# Editing a minibinder against a spider SOCS box protein

The surface this binder covers is mostly helical, with hydrophobic side chains bordered by charged ones. It belongs to a SOCS box domain-containing protein from Araneus ventricosus, and the binder is a 64-residue minibinder. All structures and binding outcomes here are computed, not measured.

Target: MLDILRLQVLHRTEYDIEISGRFMPKPVHKALAEMWRSIPDALLSQKEMAFIITKNPDFSIEELQSTYERIVGPYPSEPTPRSLTHYCRIAIRKVMSFNLQLPHGISKLDLPATLLSFLRLEY

Starting binder: VPLSPEEYRREFRRKRREFRRIVRRAREELGLFIDPEIAERVFEGLADVYSPSRIFELIVNFLQ

Here is the predicted structure of the unmutated complex.
């Protein structure tokens, strides 16, 4: 259910950008990528995506796979859980959010710059 | 005639204020919690394409 809704959001957003005309550019794929980095759900695998597309004939498999990879990067061929560090980031951000420490509190952590960037959902 | 850069920025700030009101009301009135950093970044990416209320709806549908 949620995977289909998320793919529909992705598909609809790509289509609407193409028809909306000219505006000052904002990185739409960056926004969507950050949303996928923020959820604990596993990335859709190629196998799972092919199955969903079979059930929803309005999707073009080539377009949707290409758009998805642009947003999330390389994704697995088979169902694969997120990394431990992915889950740790979600837990840390959830605690910080409840304590009203986002985003400014991240810089107060005594951590290497690459880990601070990771906690900011920058990769 | 396209908007001047200053008119564009003024309109963008207006949309941001409206979006922030929507997020705040949803949290306070409905208990819908959305990570504010994610909400702001998504708003910045989609504000040229969608209204503030539509952006909020997309976020809720994605994160629920």

Each mutant is compared with the parent sequence, meaning the best design so far. Edits always refer to binder residues.

## I59T+F62W

Is this mutant worse at binding than the parent sequence?

Prediction: yes, it is worse. In helix 3, I59 makes no steady target contact, while F62 nestles among the target's R6, V9, M35, W36 and I39. Tryptophan may crowd that pocket, but the mutant's placement is too uncertain to tell.

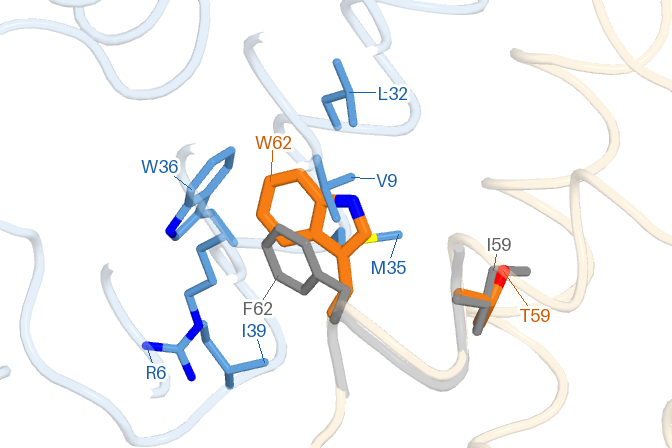
F62W+I59T near target R6, M35 and W36, with old side chains gray, new ones orange and target residues blue. Each close-up shows one of several predicted models, with close polar atoms joined by dashes; the description keeps to bonds found in a majority of the models.

## I38Q+Y50S

Does this pair favor binding or disfavor it?

Prediction: it disfavors it. I38, in helix 2, touches target M35 and L121, and loop residue Y50 hydrogen-bonds to target D16. Both replacements give up nonpolar surface, a possible cost, and no reliable binding position emerges.

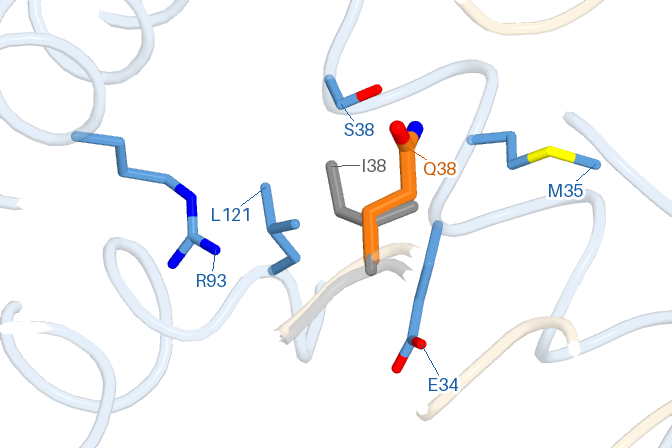
I38Q, overlaid on the parent's pose, near target M35 and L121.

## E37D+V49Y

Is this mutant likely to gain or lose affinity?

Prediction: likely a large gain. In helix 2, the shorter D37 keeps the salt bridge to target R93 and the contact with P103. Loop position 49 trades target D16 and I17 for P25 and V28, good partners for an aromatic ring. That may explain the gain, though neither edit is tested alone. Both enter the parent sequence.

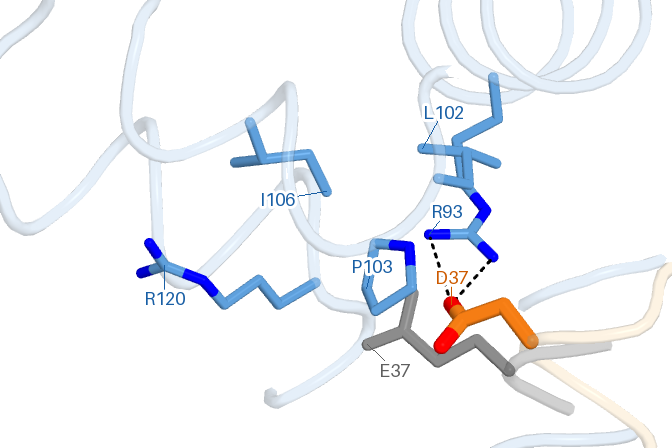
E37D beside target R93 and P103.

## D35Q+V42L+R54F

Do these edits reduce affinity?

Prediction: yes, sharply. Loop residue 35 swaps its salt bridge with target R93 for a hydrogen bond and touches S97 and L102. In helix 2, L42 adds target A31 to M35, while helix 3's F54 rests against target R12, removing a like-charge pairing. These contacts don't explain so large a loss.

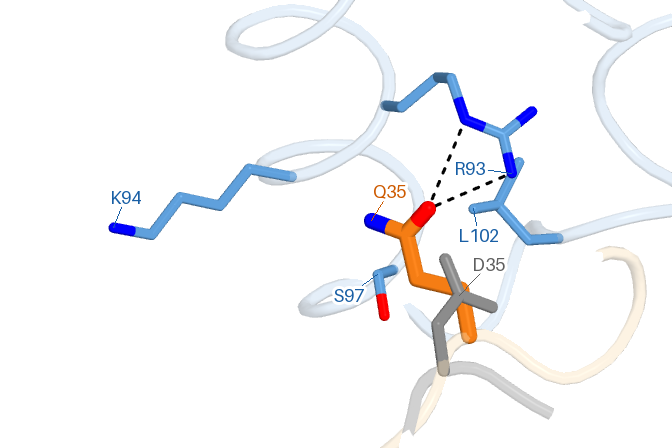
D35Q beside target R93, S97 and L102.

## V42F+G45W+Y49W

Is this mutant a weaker binder than its parent?

Prediction: yes, much weaker. V42 touches target M35, G45 in the same helix skims P27, V28 and A31, and Y49 meets P25 and V28. Larger rings may not fit this close approach, though the mutant cannot be placed reliably.

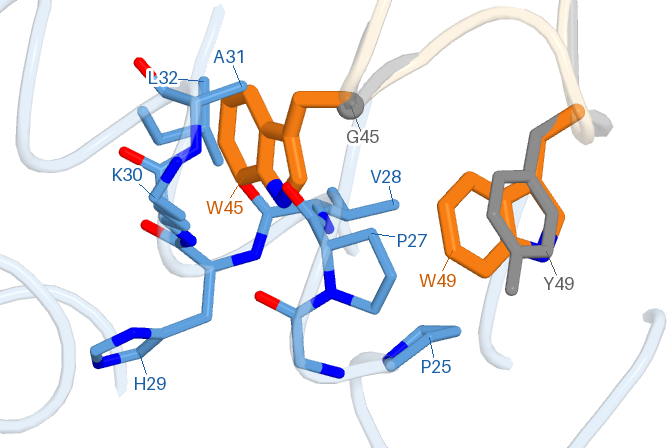
G45W+Y49W, overlaid on the parent's pose, near target P25, V28 and A31.

## L46G+F62W

Does this pair help binding or hinder it?

Prediction: it hinders it greatly. Glycine removes the side chain touching target V28 and A31 and may loosen helix 2, while tryptophan enlarges the pocket residue. The binding position becomes uncertain.

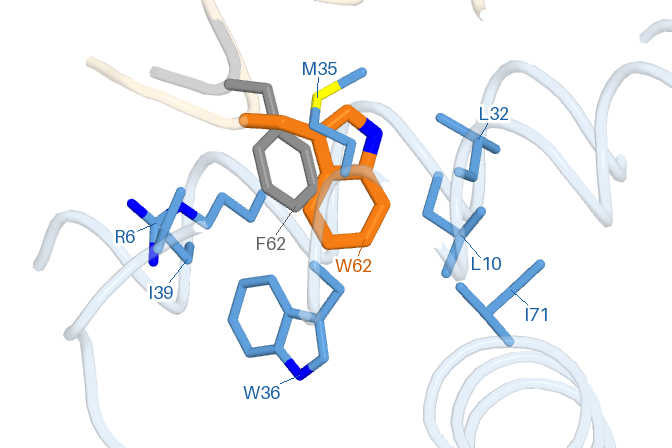
F62W near target R6, M35 and W36.

## R41L+Y49W+Q64M

Should we expect affinity to rise or fall?

Prediction: it falls steeply. In helix 2, R41 forms a salt bridge with target E34 and a hydrogen bond to the R120 backbone. Leucine loses both, plausibly outweighing W49's added contacts with target I17, S20 and R22. Terminal residue 64 only grazes target L2 either way.

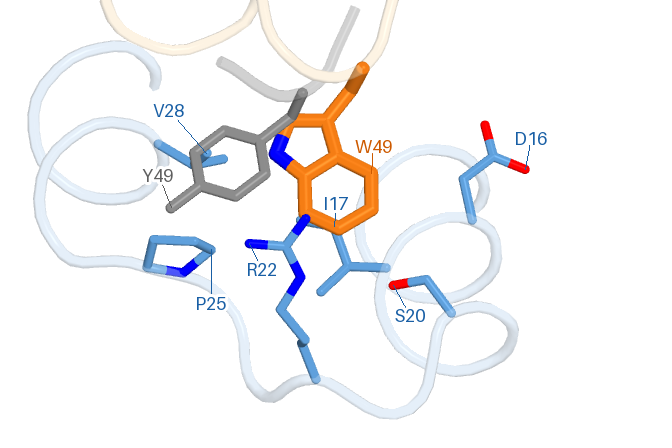
Y49W among target I17, R22, P25 and V28.

## Y50L+F62Y

Does this pair lower affinity?

Prediction: yes, it lowers it. Position 50 moves from target D16 to I17, and Y62 loses I39 but keeps the backbone hydrogen bond to R6. Binder E57 gains a salt bridge with target R12, and binder L58 reaches T13 and L32, apparently without compensating.

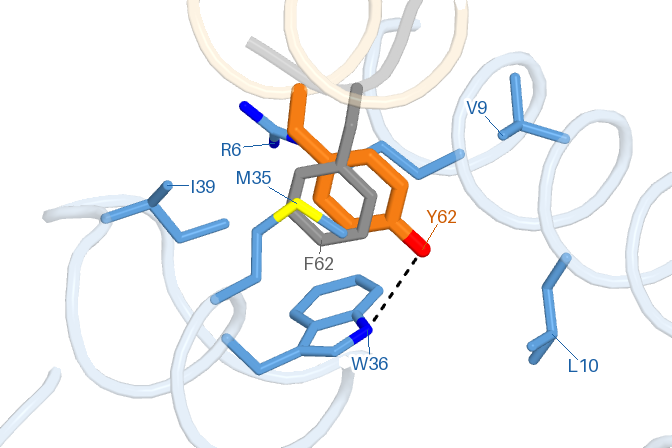
F62Y near target R6, M35 and I39.

## F62Y

Is this single mutant worse at binding than its parent?

Prediction: yes, far worse. Y62 keeps target V9, M35 and W36 but loses I39 and R6, hydrogen bond included. The added hydroxyl probably suits this greasy pocket poorly.

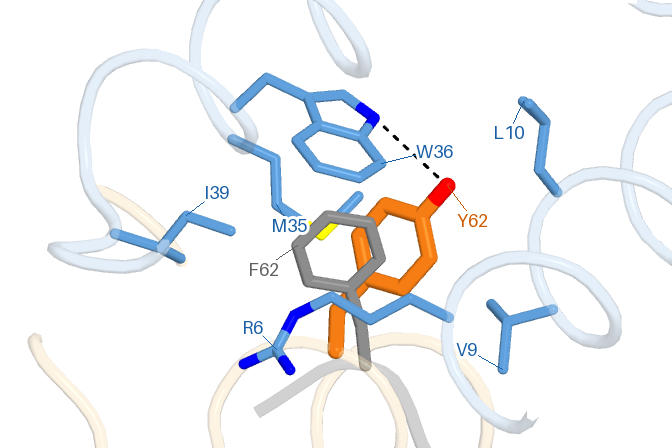
F62Y among target V9, M35 and W36.

## N61S

Does N61S favor binding or disfavor it?

Prediction: neither, it seems. Asparagine and serine alike only brush target L5 and V9 from helix 3, so little is at stake. The parent sequence stays.

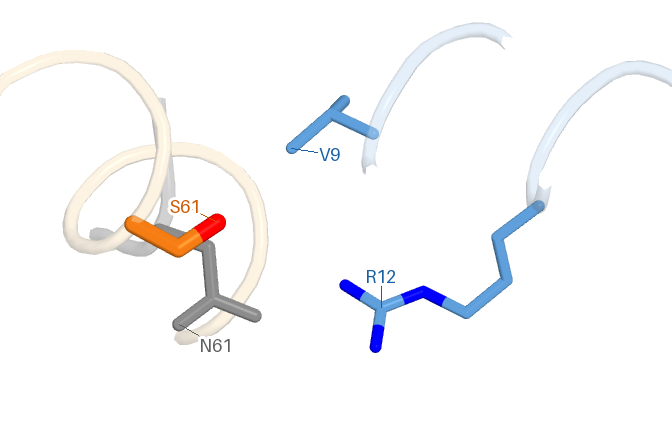
N61S near target V9 and R12.

## F62H

Is this mutant likely to gain or lose affinity?

Prediction: likely to lose it. Histidine retains target V9, M35 and W36 but gives up R6 and I39. As with tyrosine, polar atoms may be unwelcome here.

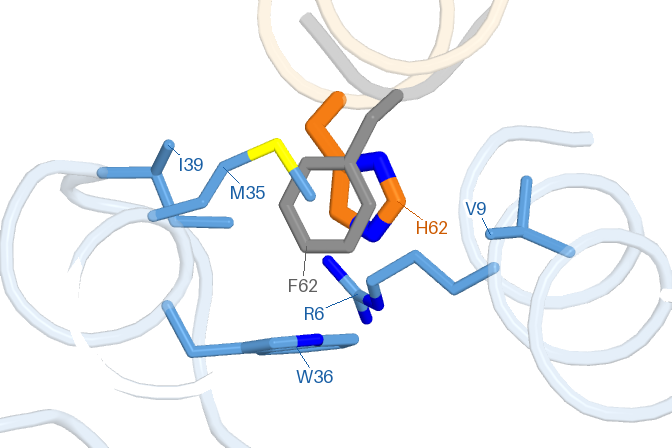
F62H near target R6, M35 and W36.

## V42I+N61L

Do these edits reduce affinity?

Prediction: no, they leave it about the same. I42 adds target A31 to its M35 contact, and L61 settles against L5. This extra hydrophobic contact seems to buy little, and neither edit is kept.

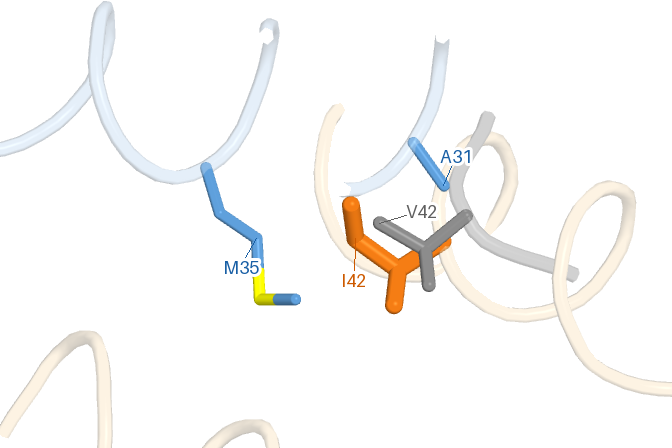
V42I beside target A31 and M35.

## L46D+F62S

Does this mutant bind worse than its parent?

Prediction: yes, far worse. Aspartate brings a charge to the site facing target V28 and A31, and serine is small and polar for the M35 and W36 pocket. Either could be costly, and no dependable complex emerges.

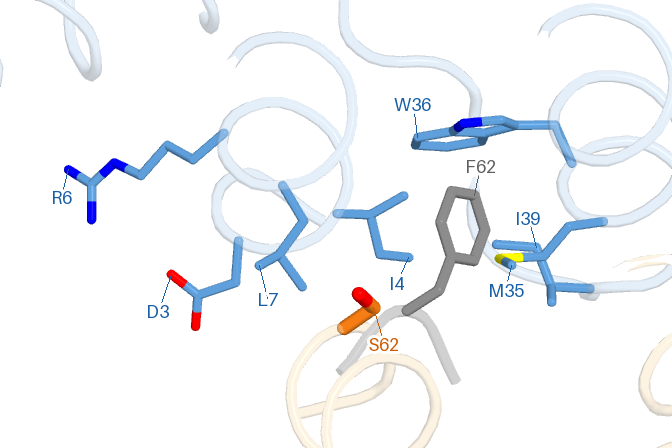
F62S near target R6, M35 and W36.

## R41Y

Does R41Y help binding or hinder it?

Prediction: it hinders it greatly. Tyrosine still touches target E34 and hydrogen-bonds to the R120 backbone, but the salt bridge and the close fit against R120 disappear. Arginine's charge appears valuable, despite target R93 lying nearby.

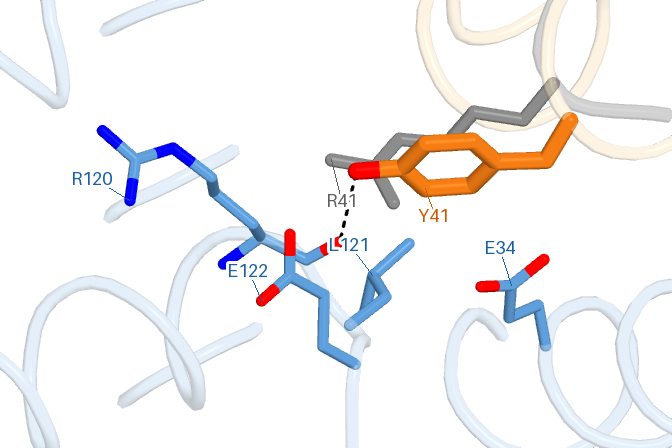
R41Y beside target E34 and R120.

## D37E+Y49R+F62A

Is affinity likely to rise or fall?

Prediction: likely to fall steeply. Position 37 reverts to glutamate, a charged chain replaces the ring against target P25 and V28, and the pocket residue shrinks to a methyl group. With the mutant's placement uncertain, the causes cannot be separated.

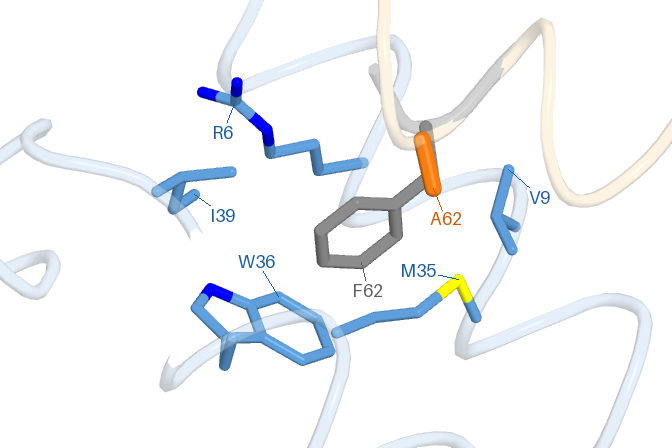
F62A, overlaid on the parent's pose, near target M35 and W36.

## L46F

Does L46F reduce affinity?

Prediction: no, it raises it. Phenylalanine keeps target V28 and A31 and extends to T13, I17 and L32, apparently filling hydrophobic space that leucine leaves open. Binder L58 also gains contact with target M35. L46F joins the parent sequence.

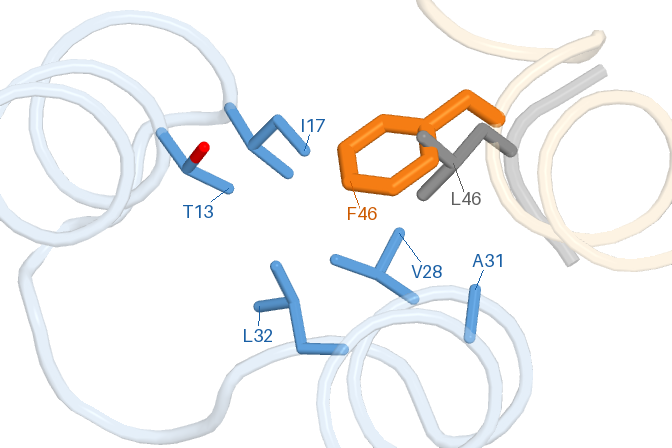
L46F among target T13, I17, V28, A31 and L32.

## D35V+I38L+F62V

Is this mutant worse at binding than its parent?

Prediction: no, it is better. V35 gives up the salt bridge to target R93 and only skims S97 and L102, while position 38 shifts from target S38 to E34. V62 loses I39 but gains V9, retaining M35, W36 and the backbone hydrogen bond to R6. Binder L63 now touches target M35, perhaps offsetting the smaller valine. No edit can take sole credit, and all are kept.

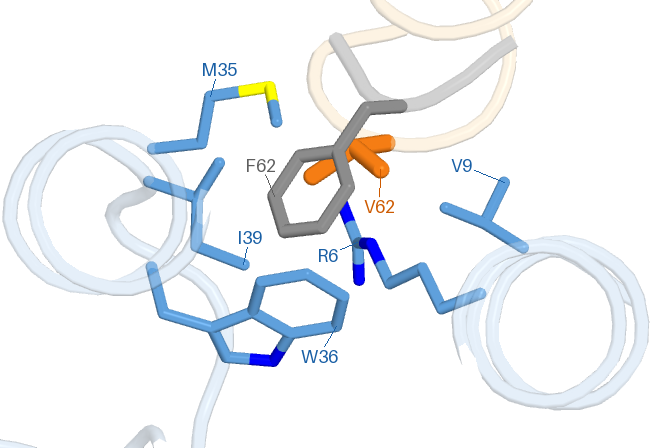
F62V near target R6, V9, M35 and W36.

## What this target wants

The best design carries D35V+E37D+I38L+L46F+V49Y+F62V. It is predicted to bind far better than the starting binder, with a confidently modelled interface.

Final binder: VPLSPEEYRREFRRKRREFRRIVRRAREELGLFIVPDLAERVFEGFADYYSPSRIFELIVNVLQ

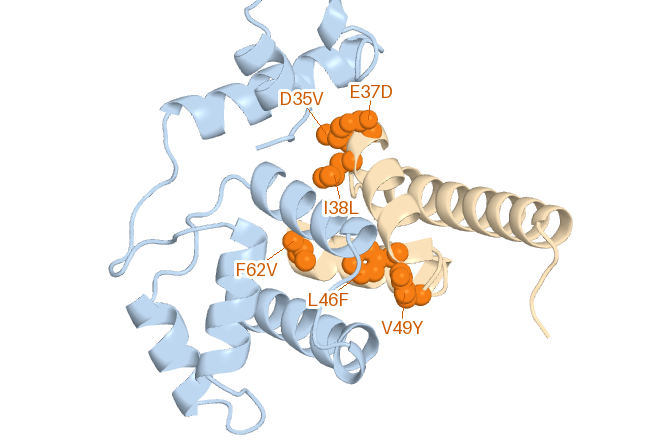
The final complex, with the target pale blue, the binder pale orange and changed side chains as orange spheres.

The predictions favor a hydrophobic center. Binder position 46 does best with phenylalanine, reaching between target I17 and L32, and position 49 with tyrosine against P25 and V28. Position 62 suits a nonpolar side chain facing target M35 and W36: phenylalanine, or valine alongside V35 and L38. Binder V42, L58 and L63 also cover M35.

Around that center, the predictions favor complementary polar groups: binder R41 with target E34, an acidic residue at 37 with target R93, and binder Y50 and R54 with target D16. The salt bridge from position 35 appears dispensable, and position 61 looks tolerant.

They argue against replacing R41 with an uncharged residue or putting a polar ring at 62. On weaker evidence from combined edits, they also discourage tryptophan, serine or alanine at 62, glycine or aspartate at 46, and crowding positions 42, 45 and 49 with large rings together.